Engineer: The target is phenolic acid decarboxylase from Basidiomycota.

Target sequence: MSSTTTAQESRSAPAHFEEMLDHHFEYTYDNGWRYEFWVPNHERIIYAIHGGPMAGRLNYQTAYYQRIRKDMWQVSWVEETGTTVTICLDLPEKRITTFMAFSKGHWDYPEKAHGYKREKLDQWRELSKIGNQTTDRHILPEQATINKIYKGKGSLQEIEMEWPTL

Starting nanobody, numbered sequentially along the chain: QGQLVESGGGLVQPGGSLRLSCADAGDTNTNSITAWYRQAPGKERELVARINFLDRIIYADFVKGRFTISRDNAKSTLYLQMNSLKPEDTAMYYCARIDLLANGNGTKEYWGQGTRVTVSA

Co-folded model of the target and the binder:
Amino acid sequence: MSSTTTAQESRSAPAHFEEMLDHHFEYTYDNGWRYEFWVPNHERIIYAIHGGPMAGRLNYQTAYYQRIRKDMWQVSWVEETGTTVTICLDLPEKRITTFMAFSKGHWDYPEKAHGYKREKLDQWRELSKIGNQTTDRHILPEQATINKIYKGKGSLQEIEMEWPTL
Amino acid sequence: QGQLVESGGGLVQPGGSLRLSCADAGDTNTNSITAWYRQAPGKERELVARINFLDRIIYADFVKGRFTISRDNAKSTLYLQMNSLKPEDTAMYYCARIDLLANGNGTKEYWGQGTRVTVSA
């Protein structure tokens, strides 16, 4: 039997998820890092980094969407590297507030967390094994301005739901 | 394009100190990984210390506590302060810069020609 990789049961979409569904956000962190992400459905996030030291990184993750109030959402995920990310999108104010808890491996060896997840999955997962998983975290709180919001995947690639991912 | 030039090597007595410098005349990119490597005769090149683009520093086990890596981004210069030098530190010391390609498709490495450090009485 599959020991630890049992597929998570499908979740119902959160109430009012149309506020997020199929939306695409381009945003710039106050530190100059430039990102985009697309909401293909209520179970995934697809994103790319275009500016900053990790420019060229492409990722997709299981994502957990929670509505704070109309047009304000929290989105959270755990990355293959063991890094944990939560973002809060304030759509009326066009601001993003992000909490990142980098795993030791991701923070110490970010070059090994680069590239396309589809091609780098095993390498990214090796980073999650470095250090003490409880205490060896680098915390990076950042805020960003949303530069553009539109519907559709834009230049991001669709994914298959059966592709391995946390 | 990034031509890396090391300097500061020389002959020093055991217990002495040297400061190596690495000038990177072709690039001031702050999102690069910069590092010092060394290679003794007949041995493989090994990492001494590195600074990644998140400012995380890693030292090889053999140098912990004796060497300090630092970077001056305004001068595009990487430094290695070496104290309490031992004969086994005798090697050619190389500076390296590793750039992440923006398309996500790998890295590009730049290496200097090296500066010799000799530790002997």

Analyst: Every structure and outcome here comes from comparing computed models of the complex, not from measurement.

Engineer: Does the mutant with R50Y, L101K and A102N improve binding to the target?

Analyst: Binder R50 forms a salt bridge with target E111 and hydrogen-bonds to the D108 backbone. Binder L101 grazes target A55 and H114, and binder A102 shares a backbone hydrogen bond with target G56. Predicted binding is far worse. No reliable pose emerges, though tyrosine's inability to pair charges with E111 is a plausible cause.

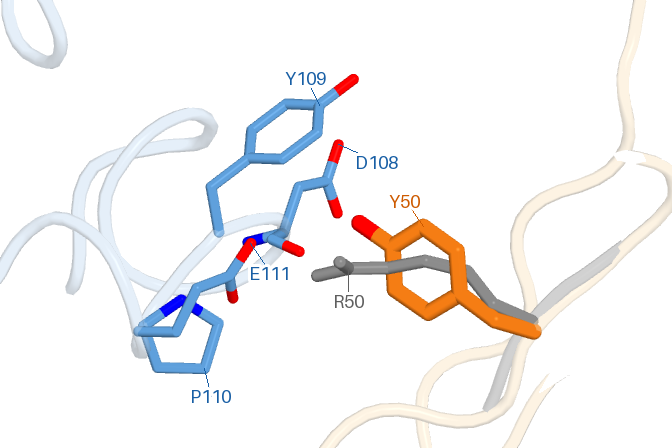
R50Y overlaid on the earlier pose near target D108 and E111, with the old side chain gray, the new one orange and target residues blue. The close-ups each come from a single predicted structure, whose polar contacts are dashed; some don't hold up in repeat predictions, and the text doesn't count them.

Engineer: N52R, R56S and G104T would impair recognition. True?

Analyst: In CDR2, N52 hydrogen-bonds to the target backbone at W107 and D108, while R56 forms a salt bridge with target D108. In CDR3, G104 skims the target's H114 loop. True, predicted recognition falls sharply. The binder's placement is uncertain, but disrupted polar pairing in CDR2 could explain the loss.

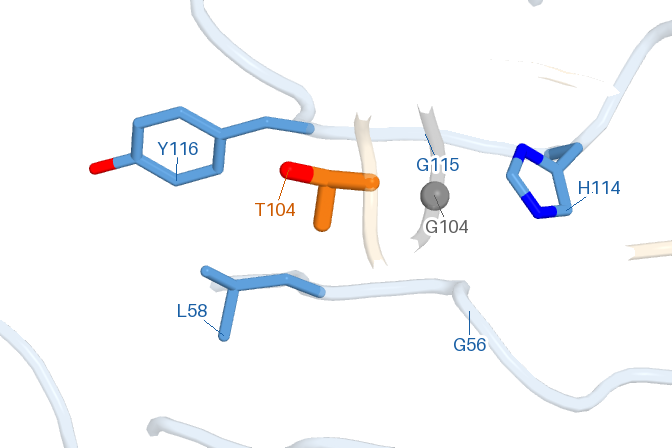
G104T near target G56, H114, G115 and Y116.

Engineer: Do S32A, L54F and A102R confer improved recognition?

Analyst: Binder S32 has no stable contact, L54 rests against target W33, W107 and P110, and binder A102 has its backbone bond. Yes, predicted recognition improves greatly, and this mutant becomes the reference. F54 keeps the same partners, and its larger ring may suit the tryptophans and proline. R102 hydrogen-bonds to the target's H50 backbone despite the nearby positive R34. Binder A32 makes no steady contact, but no single replacement can take the credit.

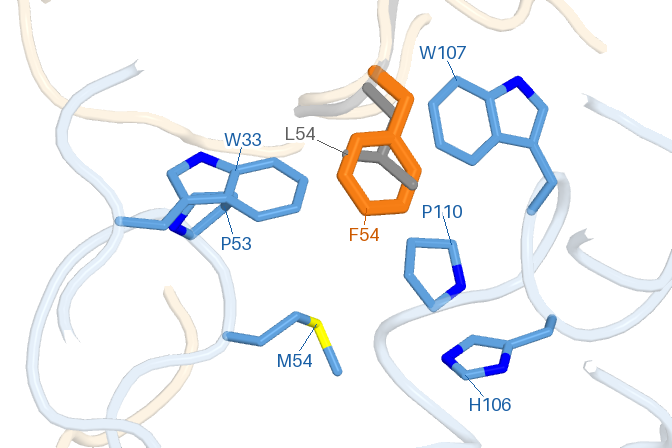
L54F among target W33, W107 and P110.

Engineer: Say whether N31F, R102P and K108Y hurt or help.

Analyst: Binder N31 lies against target P53, binder R102 bonds to target H50, and binder K108 has no lasting partner. They hurt predicted binding. F31 covers target G52 and P53, and binder F54 also reaches P53, but neither P102 nor Y108 engages the target. Losing the arginine's hydrogen bond may outweigh the added packing.

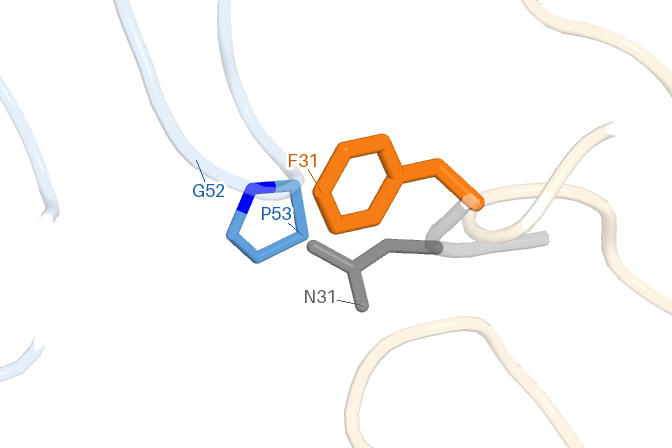
N31F beside target G52 and P53.

Engineer: Do F53V, F54I and R56I improve binding?

Analyst: Binder F53 sits on target P53, M54 and P110, binder F54 on the tryptophan patch, and binder R56 on target W107 and D108. No, predicted binding is much worse, with no dependable pose. Smaller branched side chains probably cannot replace the aromatic surface, and isoleucine cannot form the salt bridge.

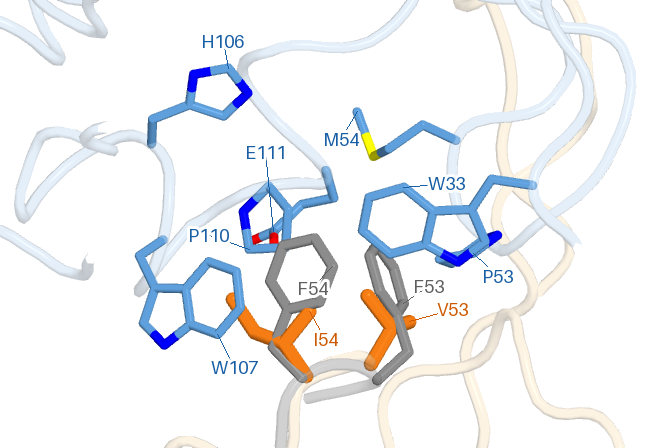
F54I and F53V overlaid on the earlier pose near target W33, P53, W107 and P110.

Engineer: N31F with N103D would impair recognition. True?

Analyst: Binder N31 touches target P53, and binder N103 only brushes target G56. Not true; predicted recognition improves, making this the reference. F31 spreads over target G52 and P53, while D103 still just brushes the target. A flat ring plausibly suits this glycine-proline loop, though the aspartate may contribute. The earlier loss with N31F therefore probably comes from its companions.

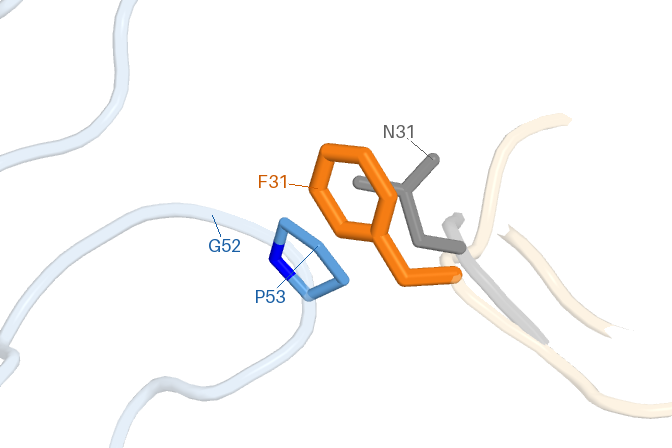
N31F against the target loop at G52 and P53.

Engineer: Do F31I, L100F and D103R confer improved recognition?

Analyst: Binder F31 covers that loop, L100 lies against target E111 and H114, and binder D103 is peripheral. No, modelled recognition worsens greatly. I31 keeps the same partners and R103 makes only glancing contact. F100 loses target H114 and binder R50 loses its packing against target Y109, although binder F54 and N105 gain contacts. The bulkier ring at 100 may shift the fit unfavorably.

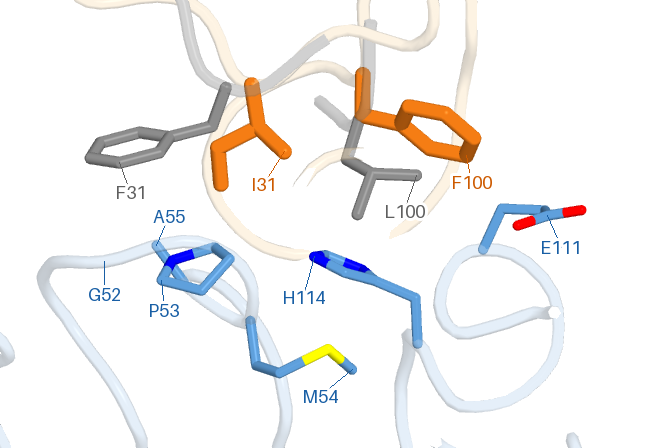
L100F and F31I with target G52, P53, E111 and H114.

Engineer: Do R56H, L101V and R102V hurt or help?

Analyst: Binder R56 pairs with target D108, while binder L101 hardly makes contact and R102 bonds to the target backbone. They hurt predicted binding badly, leaving no trustworthy pose. Histidine is shorter than arginine and mostly neutral, and valine's side chain cannot hydrogen-bond, so both arginines' interactions are probably lost.

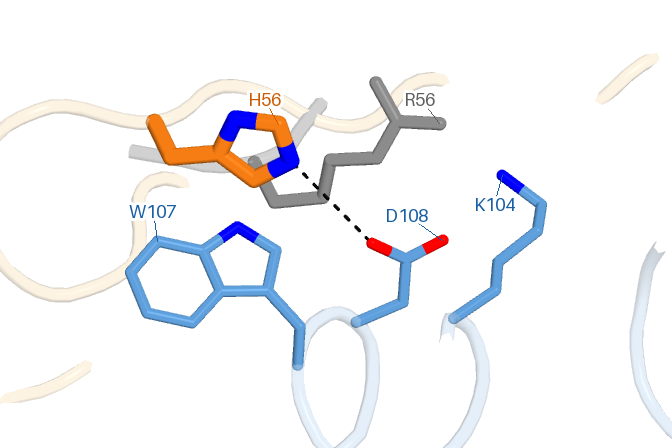
R56H near target K104, W107 and D108.

Engineer: Do N29F, N105S and T107L improve binding?

Analyst: None of the original residues touches the target consistently. Yes, predicted binding improves, and this becomes the reference. Binder L107 now rests against target E111, while F29 and S105 still have no steady partner. Leucine may cover the glutamate's hydrocarbon stretch, though the other replacements could affect loop shape.

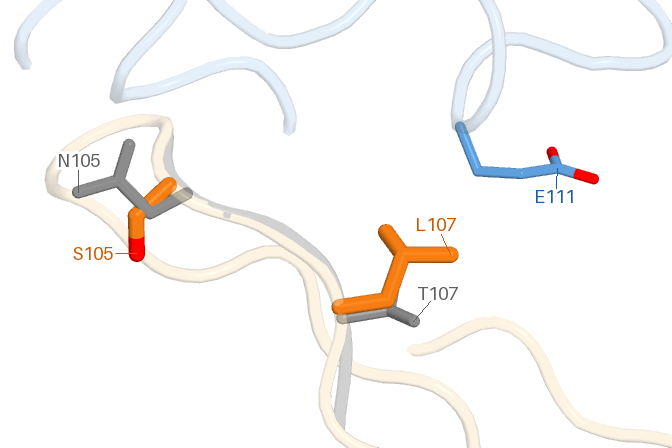
T107L and N105S with target E111.

Engineer: F31V and I33R would impair recognition. True?

Analyst: In CDR1, F31 covers target G52 and P53, and I33 contacts target E111. True, predicted recognition is far poorer, and the pose is unresolved. Arginine near a glutamate sounds attractive, but binder R50 already pairs with it, so crowding is possible. Valine also offers the loop less surface.

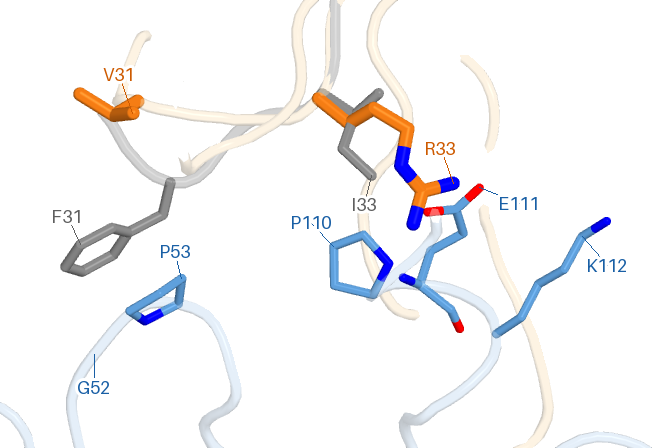
I33R and F31V overlaid on the earlier pose near target G52, P53 and E111.

Engineer: Do I33Y, I58M and R102W confer improved recognition?

Analyst: Binder I33 meets target E111, and binder I58 meets target D108 and Y109. In this reference, R102 bonds to the target backbone at H50 and G56 and leans on A55. No, predicted recognition drops steeply. Without a credible pose, clashes from the bulky new rings remain a guess.

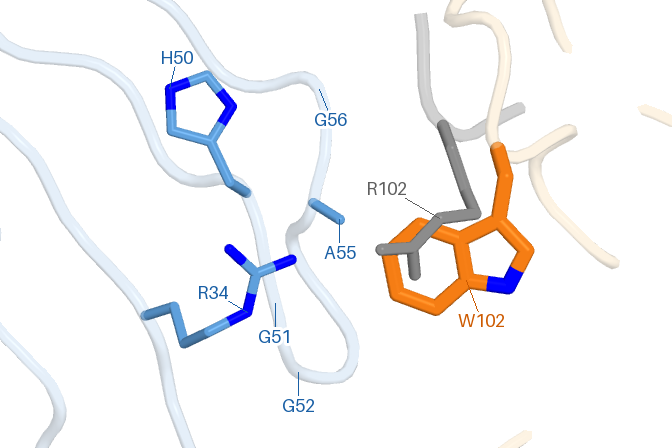
R102W overlaid on the earlier pose near target R34, H50, A55 and G56.

Engineer: Say whether F31V, I33D and G104M hurt or help.

Analyst: Binder F31 and I33 supply the CDR1 packing, and G104 skirts target G56, H114 and G115. They hurt predicted binding severely, and no clear placement emerges. Aspartate could repel target E111, while methionine adds bulk where glycine has no side chain.

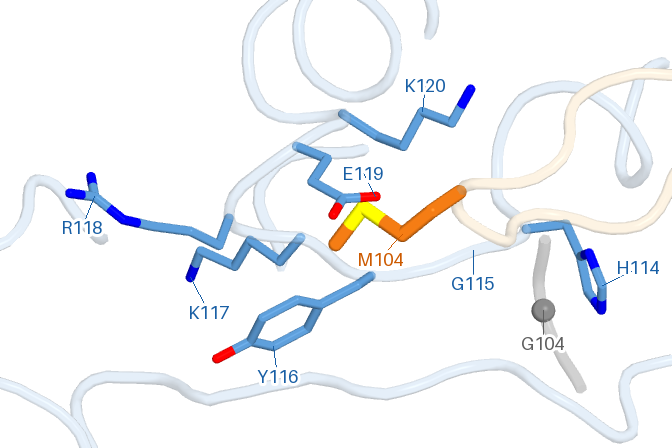
G104M beside the target stretch from H114 to K120.

Engineer: Do L100F, R102P and L107E improve binding?

Analyst: Binder L100 and L107 both touch target E111, with L100 also reaching target H114, while binder R102 holds target H50, A55 and G56. No, predicted binding is far worse. F100 again loses H114, P102 keeps only the backbone bond to G56, and E107 disengages, perhaps repelled by E111. Extra packing by binder F54 on target P53 and M54 does not compensate.

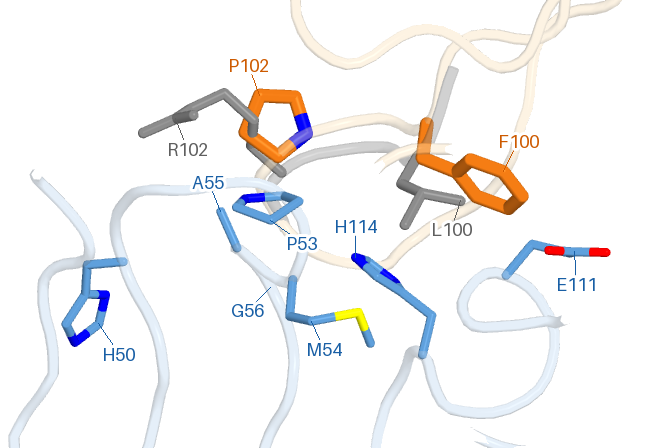
R102P and L100F with target H50, G56, E111 and H114.

Engineer: I33L, R50I and R102S would impair recognition. True?

Analyst: Binder I33 and R50 converge on target E111, R50 also contacts target D108 and Y109, and binder R102 bonds to the target backbone. True, the predicted loss is large. There is no settled pose to inspect, but removing both arginines likely sacrifices polar interactions in separate parts of the site.

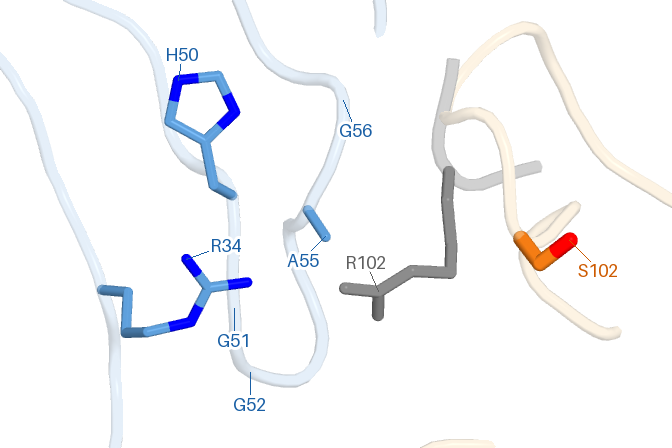
R102S overlaid on the earlier pose near target H50, A55 and G56.

Engineer: Do T30E and T34L confer improved recognition?

Analyst: Neither CDR1 threonine has a persistent target contact. No, predicted recognition is about the same, so the reference stays. The new side chains also lack steady contacts, which probably explains the tolerance. Binder L100 picks up target M54 without evident benefit.

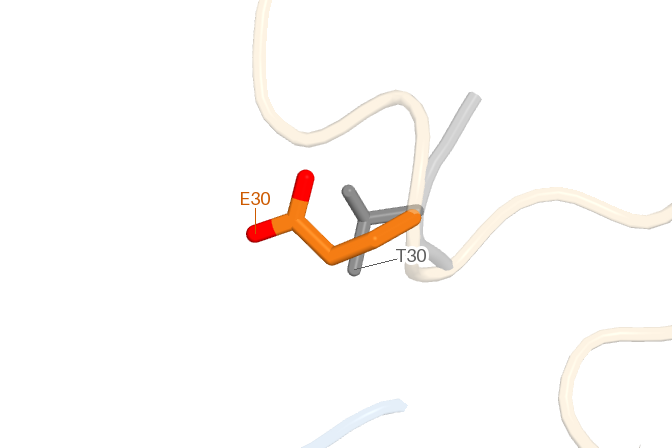
T30E, with no target residue close enough to be drawn.

Engineer: Do R50Y, F53L and R56Y hurt or help?

Analyst: Binder R50 and R56 pair with target E111 and D108 respectively, and binder F53 covers target P53, M54 and P110. They hurt predicted binding greatly, and the pose is unreliable. Neutral tyrosines cannot make those salt bridges, and leucine may cover the nonpolar patch less well.

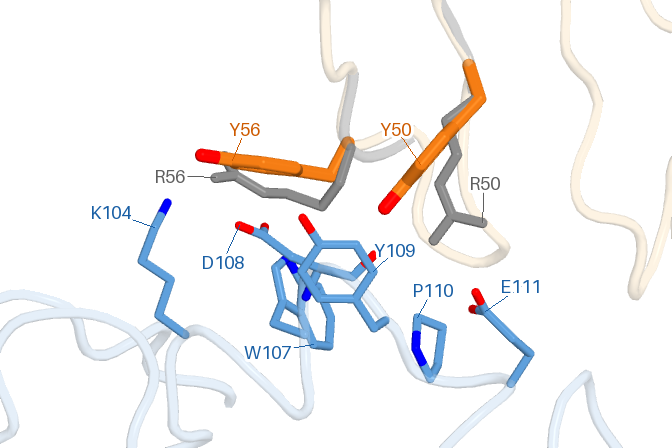
R56Y and R50Y overlaid on the earlier pose near target W107, D108 and E111.

Engineer: Does R50Y with I58M improve binding?

Analyst: Binder R50 has its salt bridge to target E111, and both R50 and I58 contact target D108 and Y109. No, predicted binding is much worse. Y50 keeps a hydrogen bond to the D108 backbone and M58 still touches D108, but the salt bridge and the Y109 packing disappear. The hydrogen bond seems insufficient without them, though neither replacement is isolated.

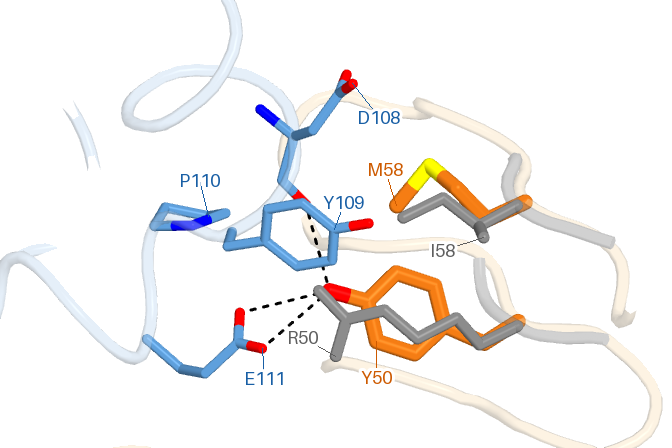
R50Y and I58M with target D108, Y109 and E111.

Engineer: Which design is best overall, and what does this target want from a binder?

Analyst: The best carries N29F, N31F, S32A, L54F, A102R, N103D, N105S and T107L. Its interface is confidently modelled, and its predicted binding is far better than the starting nanobody's.

Final sequence: QGQLVESGGGLVQPGGSLRLSCADAGDTFTFAITAWYRQAPGKERELVARINFFDRIIYADFVKGRFTISRDNAKSTLYLQMNSLKPEDTAMYYCARIDLLRDGSGLKEYWGQGTRVTVSA

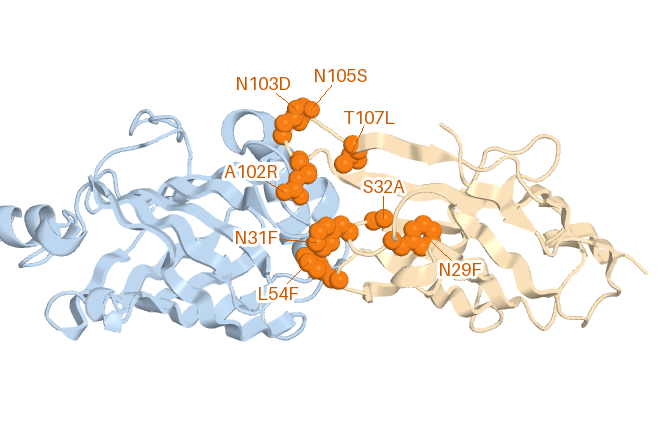
The final complex, with the target pale blue, the binder pale orange and side chains that differ from the start as orange spheres.

Analyst: The predictions favor binder arginines at 50 and 56 for target E111 and D108, with binder N52 bonding to that helix's backbone. They favor phenylalanines at binder 31, 53 and 54 over the target's largely nonpolar surface of W33, G52, P53, M54, W107 and P110. Aliphatic side chains suit the surroundings: binder I33, L100 and L107 around target E111, and binder I58 against target Y109. At binder 102, arginine reaches the target's H50 backbone.

They disfavor mutants that remove those arginines, shrink those phenylalanines, put charge or bulk at binder 33, or introduce phenylalanine at 100 or glutamate at 107. Because every mutant combines replacements, each preference for a single position remains an inference.